Editing a minibinder against a Marasmiaceae ABM domain-containing protein

The target is an ABM domain-containing protein from Marasmiaceae.

Target sequence: MATLPETIKYVKGKFILIATVTAKEGKADELQKHLAAVREVANSSQEPGTLTYRTARGFGEESNKFVVVEEYENPAVLAHHASSAQYLALKESGVAAEISIALFDEFQ

Starting binder sequence: QELSRFERYFLRLLPENPEEVFRALFRGLINLFSWFGPLTPEEEEEFRREFKEIFRRMLEEARRRRRRRQ

In silico complex, binder last:
């Protein structure tokens, strides 16, 4: 079923996306490699509207869990990000058991 | 009105191949919504219809801004 939350419909401009990803048993190192490849493209000139893309891995017993902190100019940029070859490769690799996405409007 | 970095990217791409740009962005949305299984045909068609209208407005705005800059 869909992983993007219904709150996307309220986004009018810039937003923060927090993704948590849990690797399948024995697949955390491979998941890390895929996330790093996606991060590299996200921070490149191929994604001019992707403002933040940072990856982190959990410690110890949570080393199969990852967090990705993302920021986009608008929802169309997120769609562009998710259309990359590296994003598809991550998805098709089957190394993720779970993913959770939440959206936030940054406040000052 | 200053254009965002993404809008400038779109302006460069859209006039030549709007259908290909639509398909690429729509594929991205499907990738986001179908991580752990395919959408039903009904779900996909609903997303396509909604996204098509959003895309049409973006394309018109991008073309309007390109004409003003030329």
């Amino acid at each position: 079923m869909a992983t993007l939350p219904e709150t996307i419909k309220y986004v009018k401009g810039k937003f923060i996306l927090i993704a948590t990803v849990t690797a399948k048993e024995g697949k955390a190192d491979e998941l890390q490699k895929h996330l790093a490849a996606v991060r590299e493209v996200a921070n490149s000139s191929q994604e001019p509207g992707t403002l933040t893309y940072r990856t982190a891995r959990g410690f110890g017993e949570e080393s199969n869990k990852f967090v990705v902190v993302e920021e986009y100019e608008n929802p169309a940029v997120l769609a562009h990000h998710a259309s990359s070859a590296q994003y598809l490769a991550l998805k098709e690799s089957g190394v993720a058991a779970e993913i959770s996405i939440a959206l936030f409007d940054e406040f000052q | 009105q200053e254009l965002s970095r993404f809008e400038r990217y779109f302006l460069r791409l859209l006039p030549e191949n709007p259908e290909e740009v639509f398909r690429a962005l729509f594929r991205g949305l499907i990738n986001l919504f179908s991580w752990f299984g395919p959408l039903t045909p009904e779900e996909e068609e609903e997303f396509r219809r909604e996204f098509k209208e959003i895309f049409r407005r973006m394309l018109e705005e991008a073309r309007r801004r390109r004409r003003r800059r030329q």

All structures and outcomes here come from computational prediction of the interface, not from measurement.

Trial 1 makes W35S/E43Q, and the binder is predicted to bind far more weakly. In the starting design, loop residue W35 lies against target T3, Y87, L90, K91 and I99 and hydrogen-bonds to Y87, while E43 in helix 3 touches target M1. The variant cannot be placed reliably. Serine probably leaves bare the surface that the large indole ring covered, although E43Q may contribute. The start remains the working design.

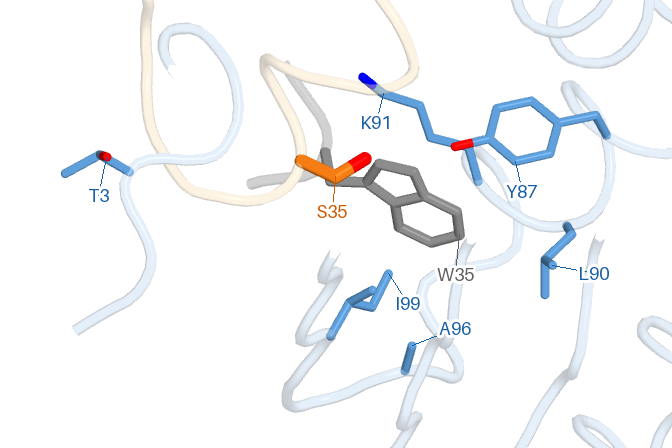
Binder edit W35S near target T3, Y87, L90, K91 and I99, with the old side chain gray, the new one orange and target residues blue. Here and below, any dashes link polar atoms that lie close in one sampled model; some don't hold up in repeat predictions, and the text doesn't count them.

Trial 2, S4G/W35H, comes out behind in the prediction and is dropped. Binder loop residue S4 hydrogen-bonds to target E73, and glycine has no hydroxyl to offer there. Histidine keeps a ring at position 35, but a smaller, more polar one. Either change could matter, and there is no dependable pose to inspect.

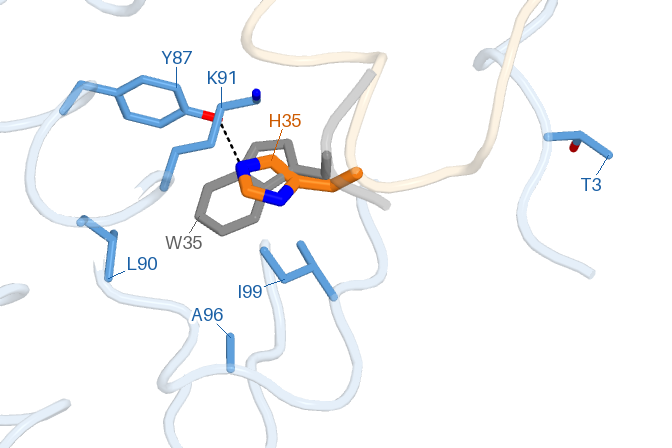
Binder edit W35H with target Y87, L90, K91 and I99.

Trial 3 introduces A24T/F36M, and the modelled interface improves. In binder helix 2, A24 grazes target S83, and T24 grazes H80 as well. In the binder loop, F36 rests on target T3, A97, E98 and I99, whereas the flexible M36 lies against M1. Backbone hydrogen bonds from binder N31 to target K91 and from binder L32 to target T3 disappear, so the contacts do not explain the gain. Both edits enter the working design.

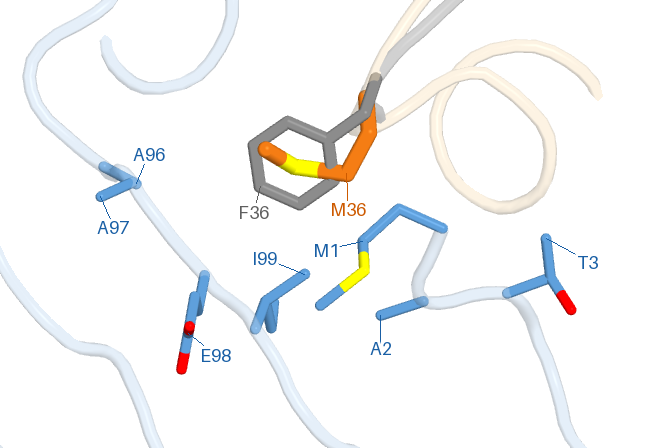
Binder edit F36M with target M1, T3, A97, E98 and I99.

Trial 4 tries N31S/W35V, which is predicted to bind much worse and is set aside. N31, in binder helix 2, hydrogen-bonds to the backbone of target A82 and leans on Y87 and K91. The variant has no trustworthy pose, but serine may be too short for that bond, and valine can supply neither the breadth of binder W35 nor its hydrogen bond to target Y87.

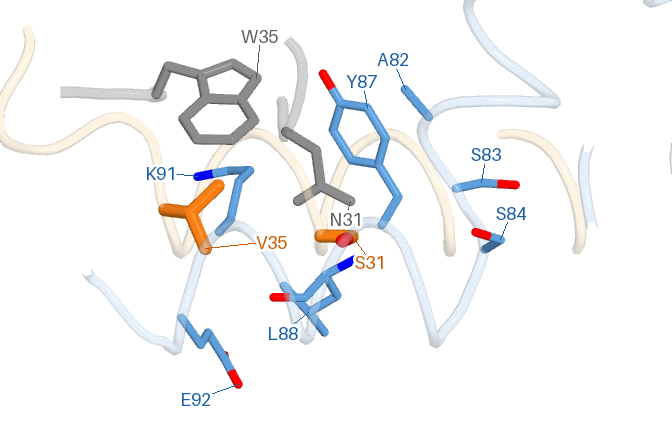
Binder edits N31S/W35V laid onto the earlier design's pose, with target A82, S83, Y87 and K91.

With E7N/L32N in trial 5, the modelled interface deteriorates sharply. In binder helix 1, E7 has no steady partner, while N7 hydrogen-bonds to target N74. In helix 2, L32 sits against target L78 and A82; N32 keeps L78 and bonds to Y87. Binder L29 also loses target A79. The new hydrogen bonds plausibly fail to repay the cost of putting an amide in a nonpolar site. Neither edit is kept.

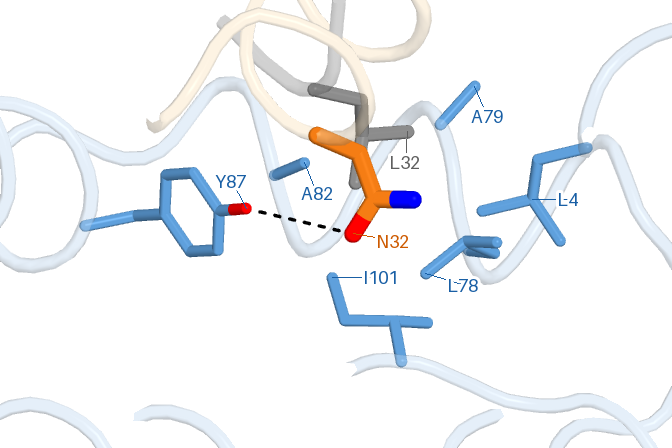
Binder edit L32N with target L78, A82 and Y87.

Trial 6 pairs L32F/W35M and is predicted to bind more weakly. Binder F32 retains target L78 and trades A82 for the strand residues L17 and I101. M35 touches the same target residues as the tryptophan but lacks its hydrogen bond to Y87, and binder S34 loses its backbone bond to target K91. These losses in the loop may outweigh anything the phenylalanine adds. The working design stands.

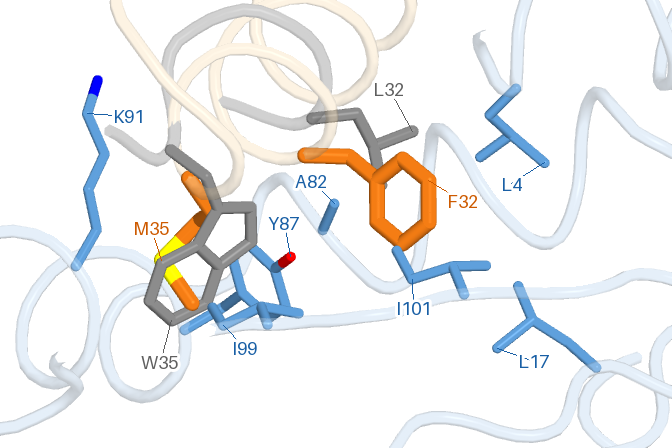
Binder edits L32F/W35M with target L17, Y87, K91, I99 and I101.

Trial 7, R5H/G28F, falls far behind in the prediction and is discarded. Position 5 in binder helix 1 touches target P48 with either side chain. G28 in helix 2 skims the target helix at A79, A82 and S83, and F28 presses a ring onto A82 and S83. The pose shifts, and binder N31 loses its hold on target A82 and Y87, suggesting too little room for the ring between the helices.

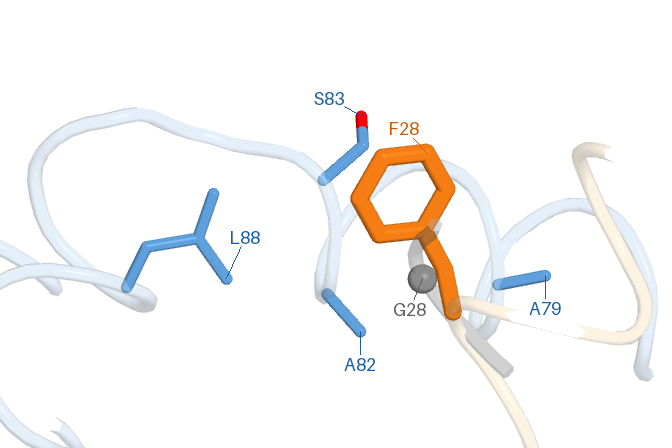
Binder edit G28F with target A79, A82, S83 and L88.

Trial 8 makes G28A/L29D in helix 2, and predicted binding is much weaker. Binder L29 normally meets target A79, and no reliable arrangement emerges for the variant. Aspartate would bring a charge to a nonpolar contact, and even a methyl group may crowd position 28. The two effects cannot be separated, and neither edit goes forward.

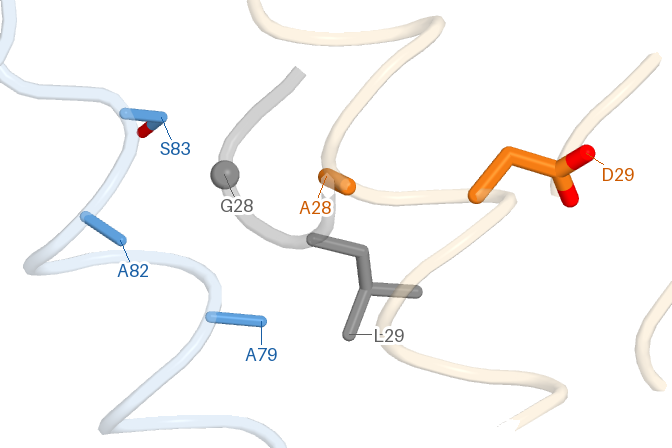
Binder edits G28A/L29D with target A79, A82 and S83.

Trial 9 is the single edit S34Y, predicted to bind far worse and not retained. In the binder loop, S34 hydrogen-bonds to target K91 through both backbone and side chain. The variant's placement is uncertain, but the loss belongs to this edit alone. Tyrosine probably holds its hydroxyl too far out, on too bulky a ring, to reproduce serine's close grip on the lysine.

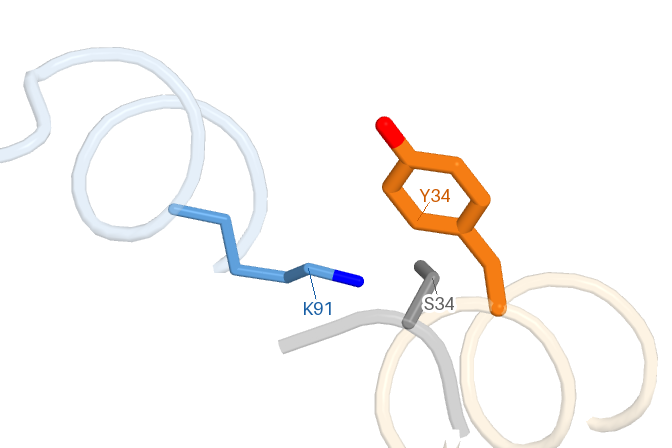
Binder edit S34Y with target K91.

In trial 10, F6I/G28D, the modelled interface deteriorates greatly, leaving no credible pose. F6 in binder helix 1 covers target A76, V77 and H80, a surface that branched isoleucine may fit less well than a flat ring. Aspartate at binder position 28 adds bulk and charge where space already seems scarce. The working design is unchanged.

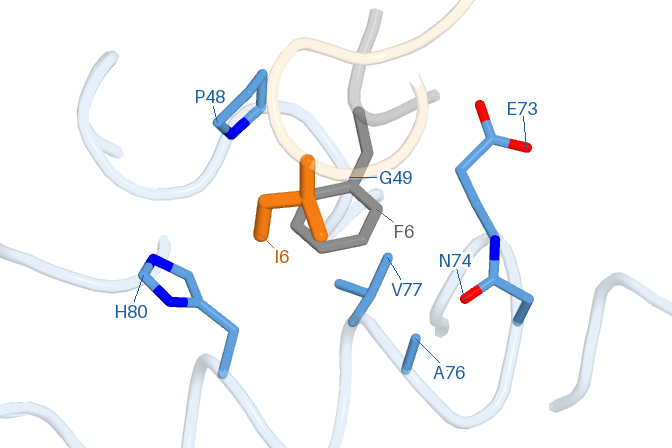
Binder edit F6I with target A76, V77 and H80.

Trial 11 brings L25N/L32Q to helix 2, and the variant is predicted to bind much more weakly. Binder L25 contacts target A79 and H80, and L32 contacts L78 and A82. With polar amides in both places the binder finds no settled position, probably because this face of its helix needs to be hydrophobic. Both leucines stay.

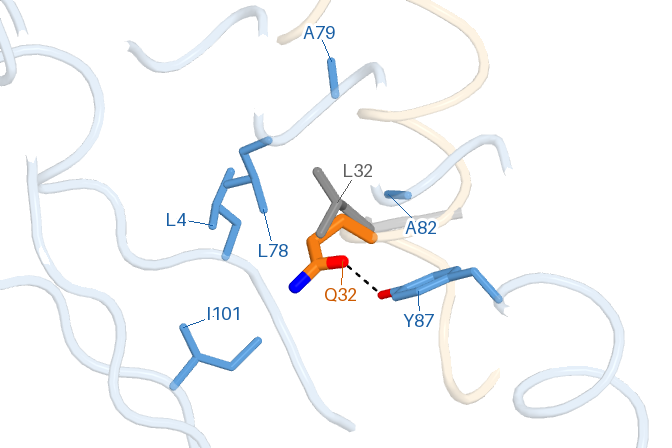
Binder edit L32Q with target L78, A79 and A82.

Trial 12, L29F/M58A, comes out ahead in the prediction. Where binder L29 rested on target A79, F29 only brushes L4 and A79. In helix 3, M58 has no steady contact, and A58 just reaches target N74 and A76. The gains appear elsewhere on that helix, as binder F51 meets target A79 and binder I54 meets target P75 and A76. The pair may let helix 3 settle closer, though neither edit can be credited alone. Both join the working design.

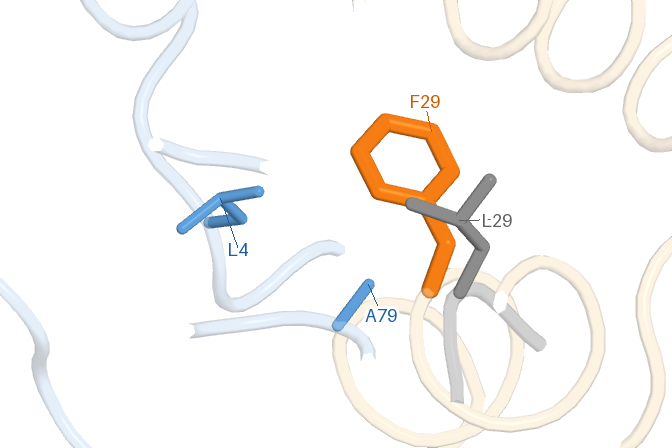
Binder edit L29F with target L4 and A79.

Trial 13 applies S4T/L32F, which is predicted to bind more tightly and is carried forward. Binder T4 keeps the hydrogen bond to target E73 and adds packing against it. Binder L32, which at this stage touches target L78 and A82 and has a backbone bond to T3, gives way to a ring nestled among target P5, L17, L78 and I101. Binder F33 also gains target I8, and M36 gains A2. Phenylalanine seems to fill this hydrophobic pocket more fully. That points to W35M as the liability in trial 6, although the surrounding sequence differs.

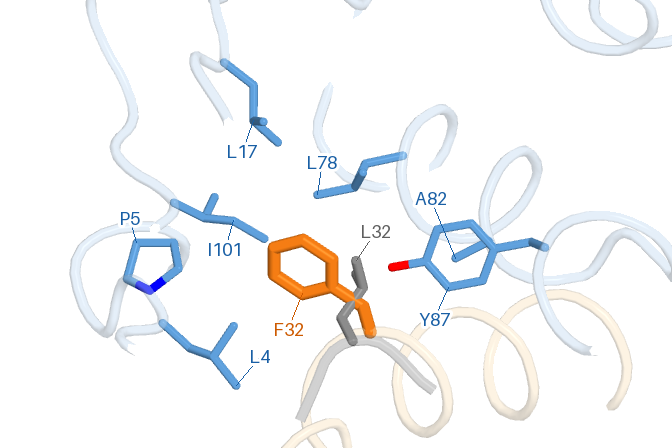
Binder edit L32F with target P5, L17, L78 and I101.

Trial 14, E2P, leaves predicted binding about the same. Neither side chain at this position in the binder's N-terminal loop makes lasting contact with the target, which may explain the indifference. A hydrogen bond from binder R57 to the backbone of target V11 disappears at no evident cost. The working design keeps E2.

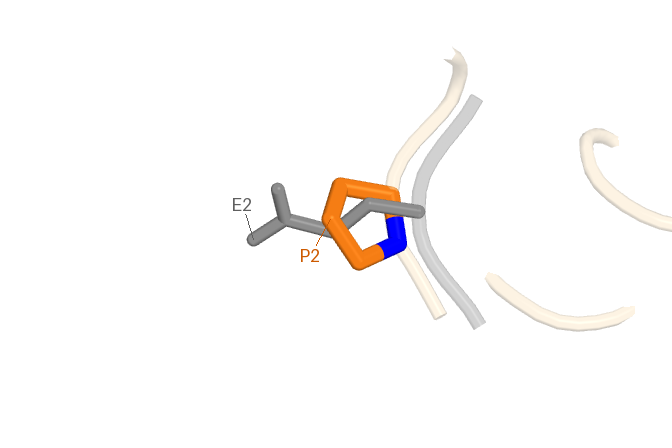
Binder edit E2P, with no target residue near enough to draw.

Trial 15 makes F6W, and the binder is predicted to bind better. Binder F6 by now touches target P48, A76, V77 and H80. W6 holds all of these and extends to the loop residues G49 and E73, while binder R57 gains contact with target K12. The larger ring likely spans the surface between the target's helix and loops more completely. The edit is adopted.

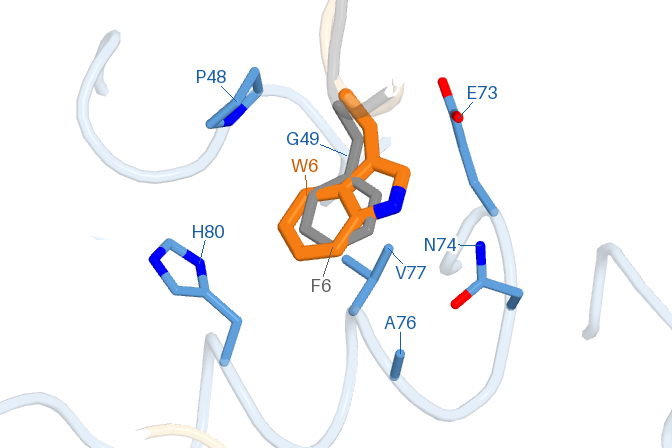
Binder edit F6W with target P48, G49, E73, A76, V77 and H80.

Trial 16, W35V/F51M, comes out far behind in the prediction and is not kept. Binder W35 lies on target L4, Y87, L90, K91 and I99, and F51 in helix 3 lies on A79. The variant yields no dependable pose. Losing the indole and its bond to target Y87 is the likelier cause, given trial 4, but F51M is never tested alone.

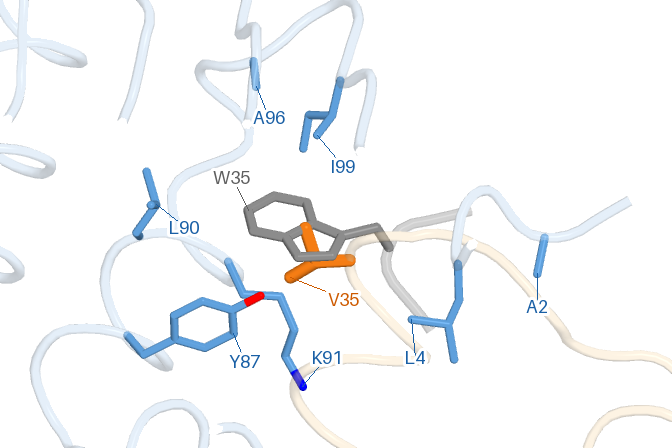
Binder edit W35V with target L4, Y87, L90, K91 and I99.

The best design overall is the working design from trial 15, carrying S4T/F6W/A24T/L29F/L32F/F36M/M58A. It is predicted to bind far better than the start, and its interface is modelled with confidence.

Final binder sequence: QELTRWERYFLRLLPENPEEVFRTLFRGFINFFSWMGPLTPEEEEEFRREFKEIFRRALEEARRRRRRRQ

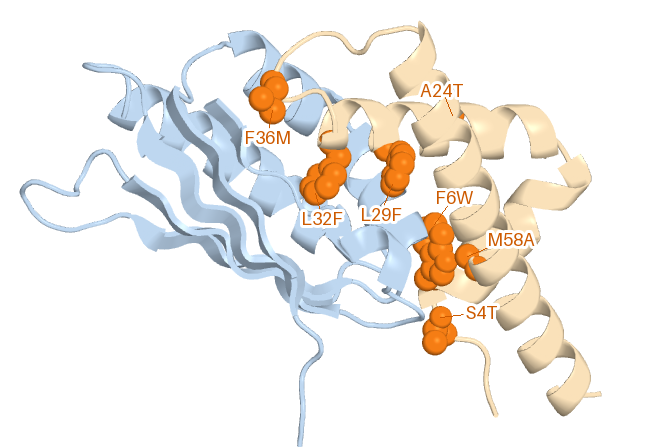
The whole final complex, with the target pale blue, the binder pale orange and side chains that differ from the start as orange spheres.

The predictions favor a binder that lays a hydrophobic face along the target helix from P75 to S83, with aromatic anchors around it. Tryptophan suits binder position 6, against target P48, A76, V77 and H80, and is the one gain traced to a single edit. Phenylalanine appears to suit position 32, reaching target L17, L78 and I101. Binder L25, F29, F51 and I54 complete the face, with F29 favored in combination with a small alanine at 58.

In the binder loop, the predictions favor tryptophan at 35, covering target Y87, L90, K91 and I99, and a compact serine at 34 to bond with K91. Other polar side chains fit where they have a partner, as binder T4 does with target E73 and binder N31 with the backbone of target A82. Tyrosine at 34 is disfavored on its own. Smaller replacements for W35, polar or charged residues at 25, 29 and 32, isoleucine at 6 and added bulk at G28 also look best avoided, though that evidence comes from paired edits.